Shaping a minibinder against an SCP2 sterol-binding domain

An isoleucine on one of the target's helices stood out at this site, with side chains from two helices of the starting binder gathered around it. The target was an SCP2 sterol-binding domain-containing protein from a Deltaproteobacteria bacterium, and the binder was an 81-residue helical miniprotein.

Target sequence: MAEPLSVKPIFEAMPFSLNKEAVKEAAAVYQFNLSGEGGGQFVVAIKNGACTVQEGVTPAPDATISAAAADYLSVVTGAVPFGLAYINGRLKVEGDLRLVLRLGTYFAPQS

Starting binder: DDEEEYREVLKRLKFVKELFYLMVEDDDDEEEAEAEATEFFDDLYNGIKSLDFPEEKQEELLKILREIFDEFIEKIRERNQ

That isoleucine was I87. The binder's first helix also lay against the target's Y86, L97, R98 and L101 and reached R102, while its second helix covered P81 and G83. All structures here were predicted, and every effect came from comparing computed interfaces, with nothing measured. Each design was made from the best one so far, called the reference.

1. Judged against the reference, the L13→D variant's predicted hold on the target was far looser. The binder's L13, in the first helix, had rested on the target's I87, and with aspartate there no reliable pose emerged. A charged carboxylate is costly to bury against a hydrocarbon side chain, which probably explains the loss.

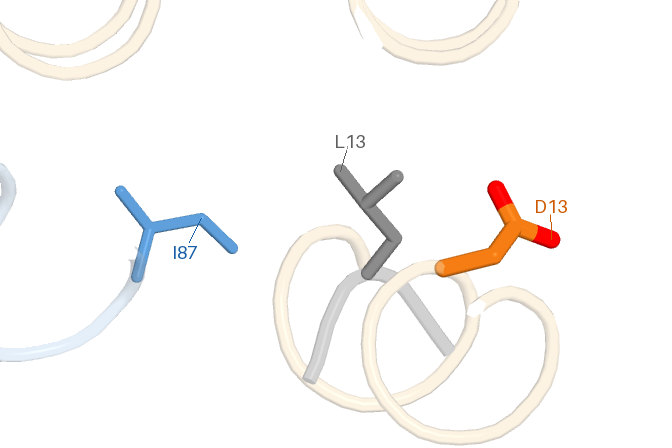
L13→D beside the target's I87, overlaid on the earlier pose, with the old side chain gray, the new one orange and target residues blue. Only one of the repeated predictions is pictured each time, with dashes for its possible hydrogen bonds; a bond that most other predictions lack is treated as absent in the text.

2. Through R12→L, F15→Y and L51→E the binder was modified, and its predicted affinity fell sharply. R12 had lain against the target's Y86 and I87 and hydrogen-bonded to the I87 backbone, F15 had touched L97, and the loop residue L51 had leaned on N88. The variant could not be placed with confidence. Leucine cannot make arginine's side-chain hydrogen bond, but any of the swaps could have contributed.

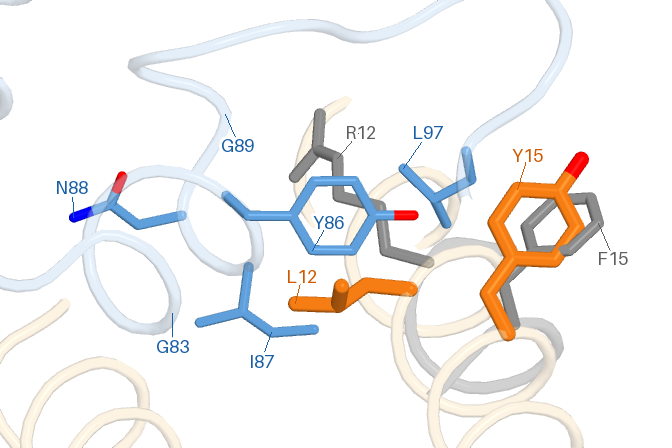
R12→L and F15→Y overlaid on the earlier pose, near the target's Y86, I87 and L97.

3. The complex formed with the binder bearing V16→A was predicted to be about as tight as with the reference. V16, in the first helix, had only grazed the target's I87, and alanine made no consistent contact. There was apparently little to lose, and valine stayed.

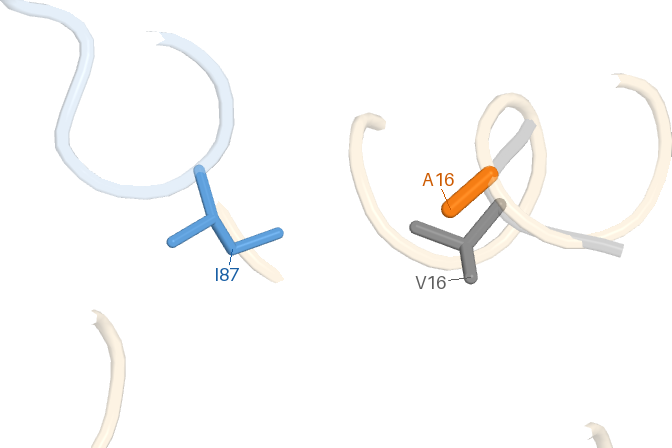
V16→A next to the target's I87.

4. Benchmarked against the reference, the variant with F15→G, L19→A and L44→M ranked higher for predicted binding. Glycine only brushed the target's Y86 and L97, whereas F15 had packed against L97. L19 had touched Y86, L97 and L101, and alanine sat on L97 and R98. In the second helix, methionine kept leucine's contacts with G83 and I87.

Elsewhere, the binder's R12 gained a backbone hydrogen bond to Y86, while its M23 packed against R98 and its D26 formed a salt bridge there. Less bulk may have let the helices settle closer, though no swap could be credited alone. This design became the reference.

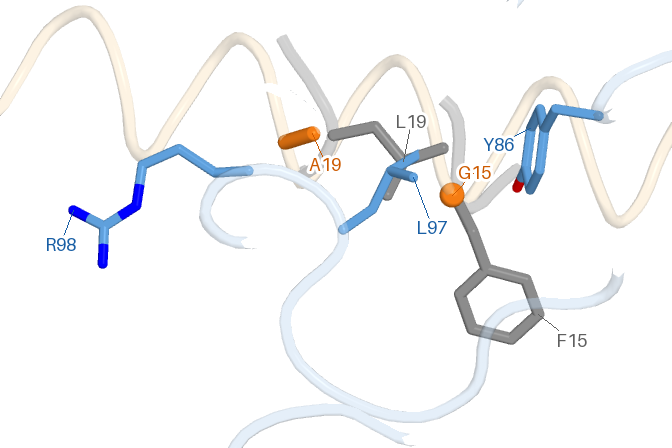
L19→A and F15→G near the target's Y86, L97 and R98, with the old binder overlaid on the new pose.

5. With R12→M, E36→R and F40→M in the binder, the complex was expected to be much less stable. No dependable pose was found. R12 had hydrogen-bonded to the target's Y86 and I87, E36 had paired with R102, and F40 now spanned F82, G83, Y86, L97 and L101. Losing a hydrogen-bond donor, facing arginine with arginine and removing a well-seated ring were all plausible causes.

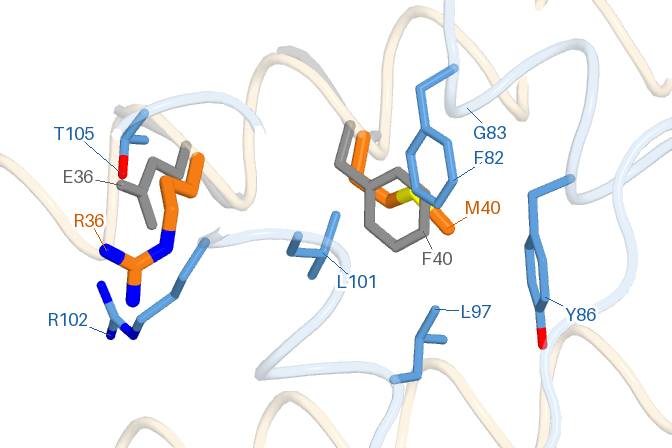
F40→M and E36→R overlaid on the earlier pose, with the target's F82, Y86, L101 and R102.

6. The thing to know about E36→I was that it strengthened the modelled interaction. This second-helix position gave up its salt bridge with the target's R102 and packed against T105 instead. The binder's E32 took over the pairing with R102, and its D27 paired with R98. Isoleucine seemed to add a nonpolar contact with threonine while other acids looked after the charges. This design became the reference.

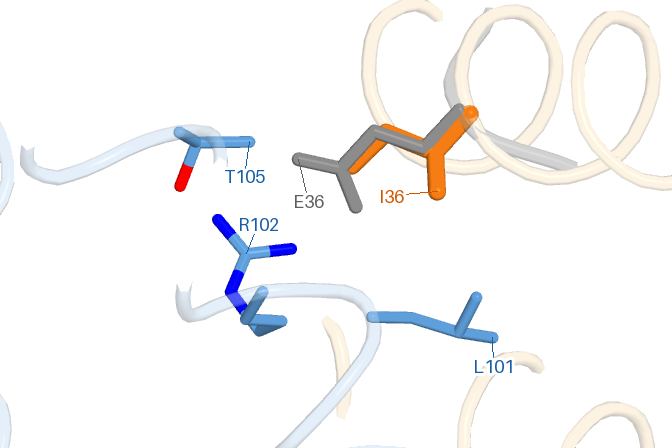
E36→I beside the target's L101, R102 and T105.

7. Set against the reference, the N46→L variant's computed grip was neither firmer nor looser. Asparagine and leucine alike made only glancing contact with the target's L84. This second-helix position was probably too peripheral for a greasier side chain to matter, and the reference stood.

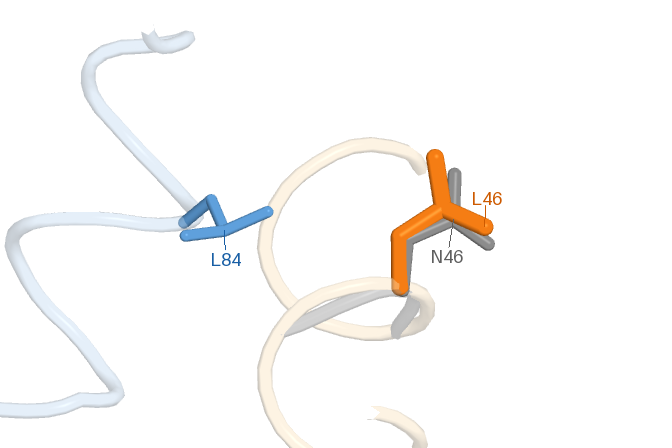
N46→L near the target's L84.

8. The binder was altered through A19→F, and its expected affinity dropped steeply. Phenylalanine kept alanine's contacts with the target's L97 and R98 and added L101, but the binder's I36 came away from T105. The ring may have acted as a wedge, touching more of the target itself while spoiling the fit nearby.

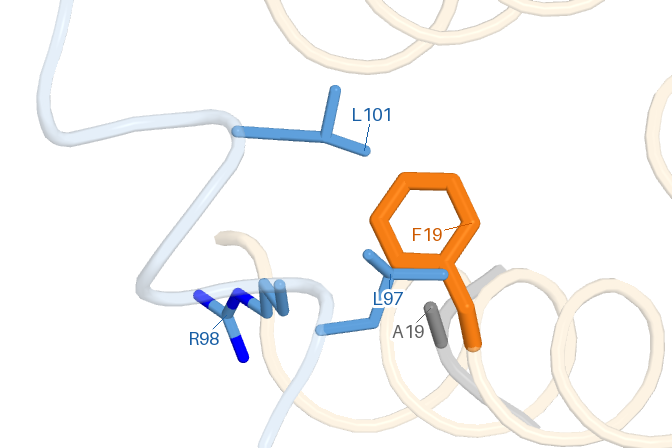
A19→F against the target's L97, R98 and L101.

9. With the binder bearing R12→W, the modelled complex was far looser than the reference. Tryptophan kept the backbone hydrogen bond to the target's Y86, still packed on Y86 and I87, and reached G89 and K92. However, the hydrogen bond to the I87 backbone vanished, as did one between the binder's S50 and the target's N88. Extra surface apparently could not replace those polar links.

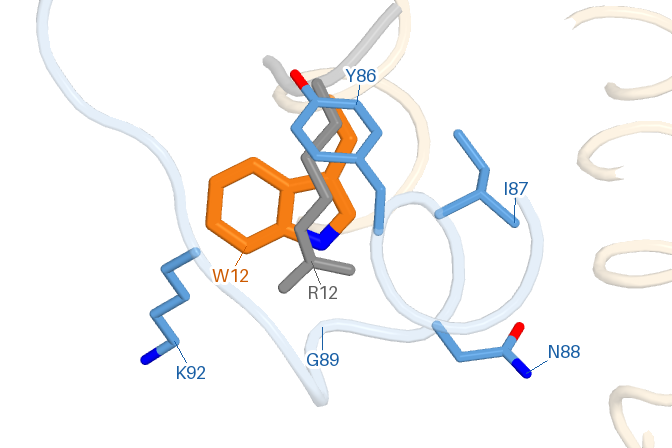
R12→W among the target's Y86, I87, G89 and K92.

10. The E32→Q variant ranked about level with the reference for predicted binding. The second-helix salt bridge to the target's R102 became a hydrogen bond to the same residue. A neutral polar partner seemed sufficient here, but glutamate was retained.

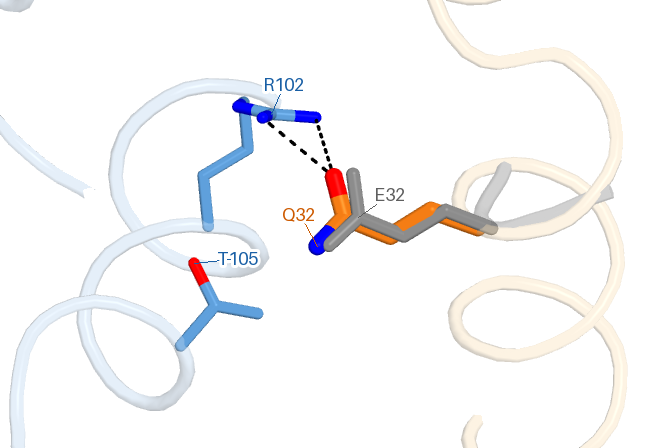
E32→Q near the target's R102 and T105.

11. Once the binder acquired D43→E and N46→L, the complex was predicted to be more stable. Glutamate kept aspartate's packing against the target's P81 and G83 and added a hydrogen bond to the G83 backbone, presumably because it reaches one carbon farther. L46 still only skimmed L84. Since N46→L alone had made no difference to this reference, D43→E was the likely source of the gain. Both swaps went into the new reference.

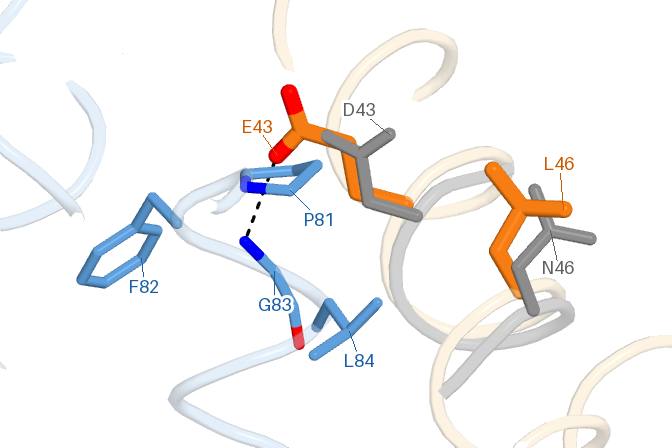
D43→E and N46→L along the target's P81, F82, G83 and L84.

12. As for E8→A, D26→K and K57→M, together they left the computed interaction essentially alone. The binder's positions 8 and 57, in the first and third helices, had no lasting contact with the target before or after. D26 by now only grazed the target's R98, and lysine packed against it with no net benefit. None of the swaps was kept.

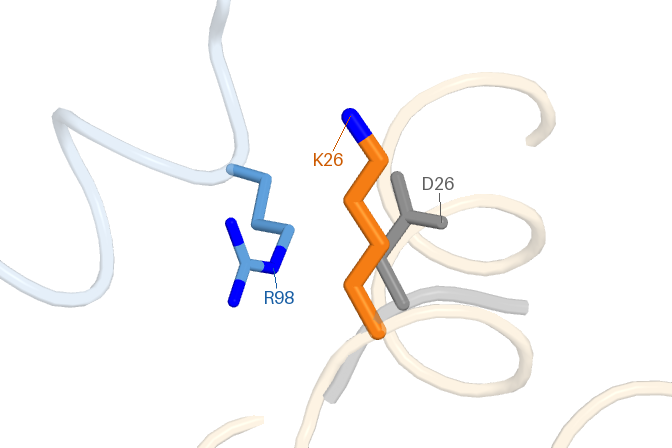
D26→K beside the target's R98.

13. Compared with the reference, the A19→W variant had a much looser predicted hold. Tryptophan touched the target's L97 and L101 but lost alanine's contact with R98. The salt bridge to R98 shifted from the binder's D27 to D26, and I36 again left the target's T105. That repeat of the phenylalanine result suggested there was too little room for a ring.

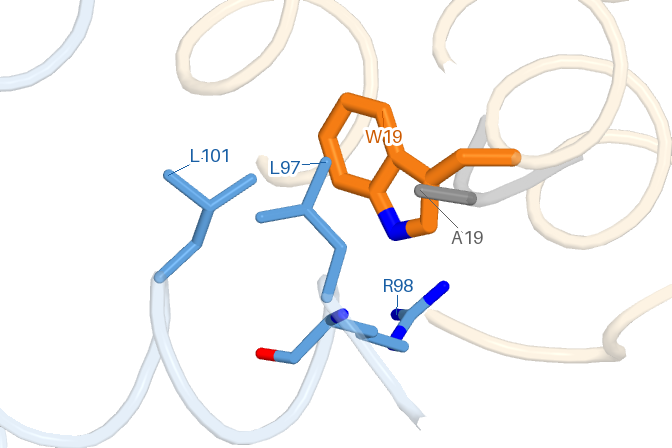
A19→W against the target's L97, R98 and L101.

14. R12→K, L22→I and F40→E were introduced together, and modelled affinity fell a long way. Lysine still lay on the target's Y86 and I87 but lost arginine's hydrogen bonds and its contact with G89. Isoleucine packed against R98, which L22 had only brushed. E40 hydrogen-bonded to the G83 backbone and touched L101, giving up the ring's packing on F82, Y86 and L97.

The binder's E43 gained a hydrogen bond to the target's F82 backbone, while its S50 lost the one to N88. Putting a charge in a hydrophobic patch was probably costly, though its share could not be separated from the other swaps.

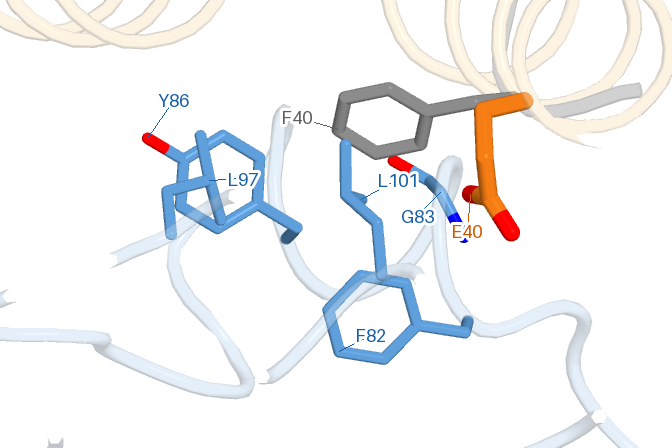
F40→E among the target's F82, G83, Y86, L97 and L101.

15. The complex carrying D26→K alone was computed to be no different from the reference. At the end of the first helix, lysine again packed against the target's R98, where aspartate had made only passing contact. Reversing the charge was probably tolerated because the binder's D27 already supplied a partner for that arginine. Aspartate stayed.

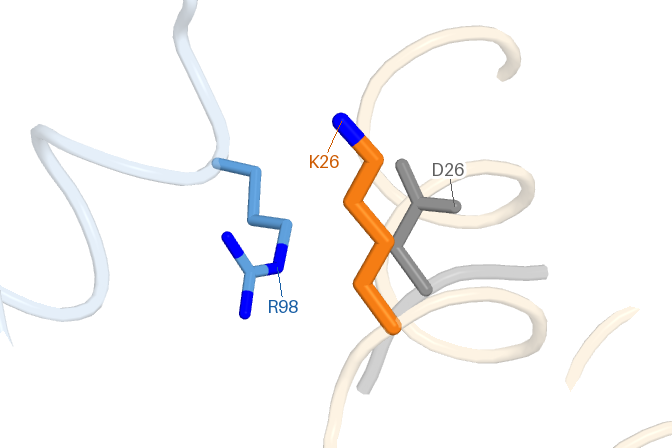
D26→K next to the target's R98.

16. Beside the reference, the L22→A variant ranked about equally for expected binding. This first-helix leucine had been at the fringe of the target's D96 and R98, and alanine packed against R98. The larger side chain evidently contributed little, and the reference was unchanged.

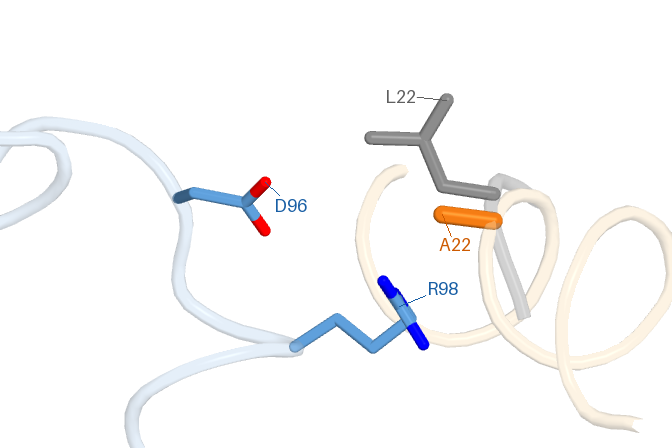
L22→A near the target's D96 and R98.

17. Given R12→Q, the binder was predicted to form a less stable complex. Glutamine hydrogen-bonded to the target's Y86 and packed on Y86 and I87, and the binder's I36 picked up R102. However, the contact with G89 and the hydrogen bond to the I87 backbone were gone. The drop was milder than with tryptophan, perhaps because a flexible polar side chain mimics arginine better.

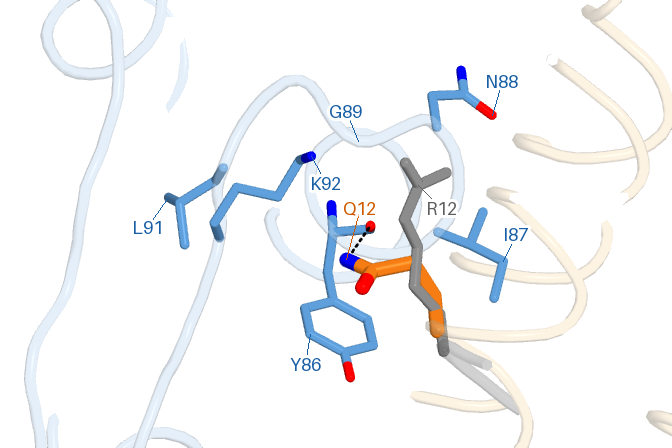
R12→Q among the target's Y86, I87, N88 and G89.

18. The point about G15→S and V16→P was that together they greatly weakened the predicted interaction. Serine, like glycine, only brushed the target's Y86 and L97. V16 had come to rest on Y86, and proline kept that contact and added L97. The binder's D26 also paired with R98, and its M44 reached Y86. These contacts did not explain the loss. Proline lacks the backbone NH a helix relies on and may have distorted the first helix, though serine could have contributed.

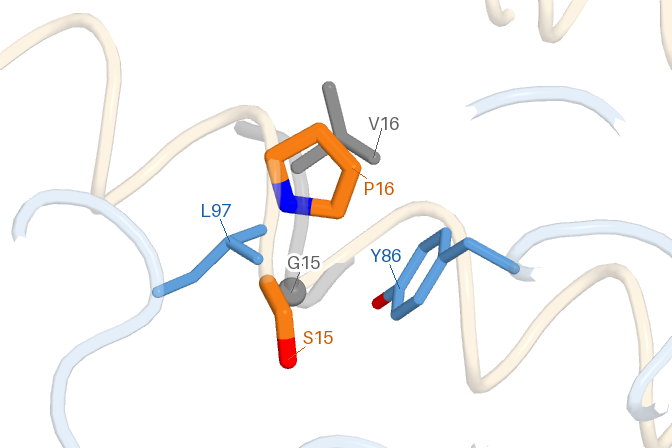
V16→P and G15→S beside the target's Y86 and L97.

The best overall was design 11, carrying F15→G, L19→A, E36→I, D43→E, L44→M and N46→L. Its predicted binding was far better than the starting binder's, and its interface was modelled with confidence.

Final binder: DDEEEYREVLKRLKGVKEAFYLMVEDDDDEEEAEAIATEFFDEMYLGIKSLDFPEEKQEELLKILREIFDEFIEKIRERNQ

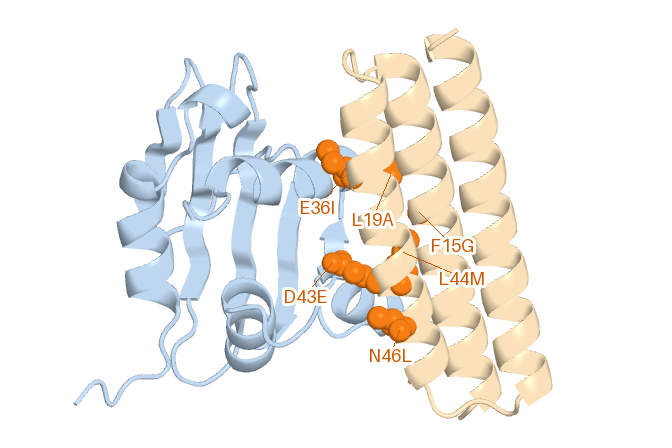
The whole final complex, with the target pale blue, the binder pale orange and side chains that differ from the start as orange spheres.

For this target, the predictions favored a nonpolar surround for I87, supplied by the binder's V9, L13, M44 and I48, along with F40 across the target's F82, Y86, L97 and L101. Arginine was preferred at binder position 12, where no replacement was seen to keep its hydrogen bond to the I87 backbone. Small residues at 15 and 19 belonged to the better designs, as did isoleucine at 36 against the target's T105 and a glutamate at 43 long enough to reach the G83 backbone.

The target's R98 and R102 were met by the binder's D27 and E32, although glutamine served as well at 32. Binder positions 8, 22, 26, 46 and 57 tolerated the swaps seen in the neutral designs. The predictions argued against an acid at 13, an aromatic ring at 19 and replacing R12. Less certainly, because those swaps came with others, they also argued against giving up F40 or putting proline in the first helix.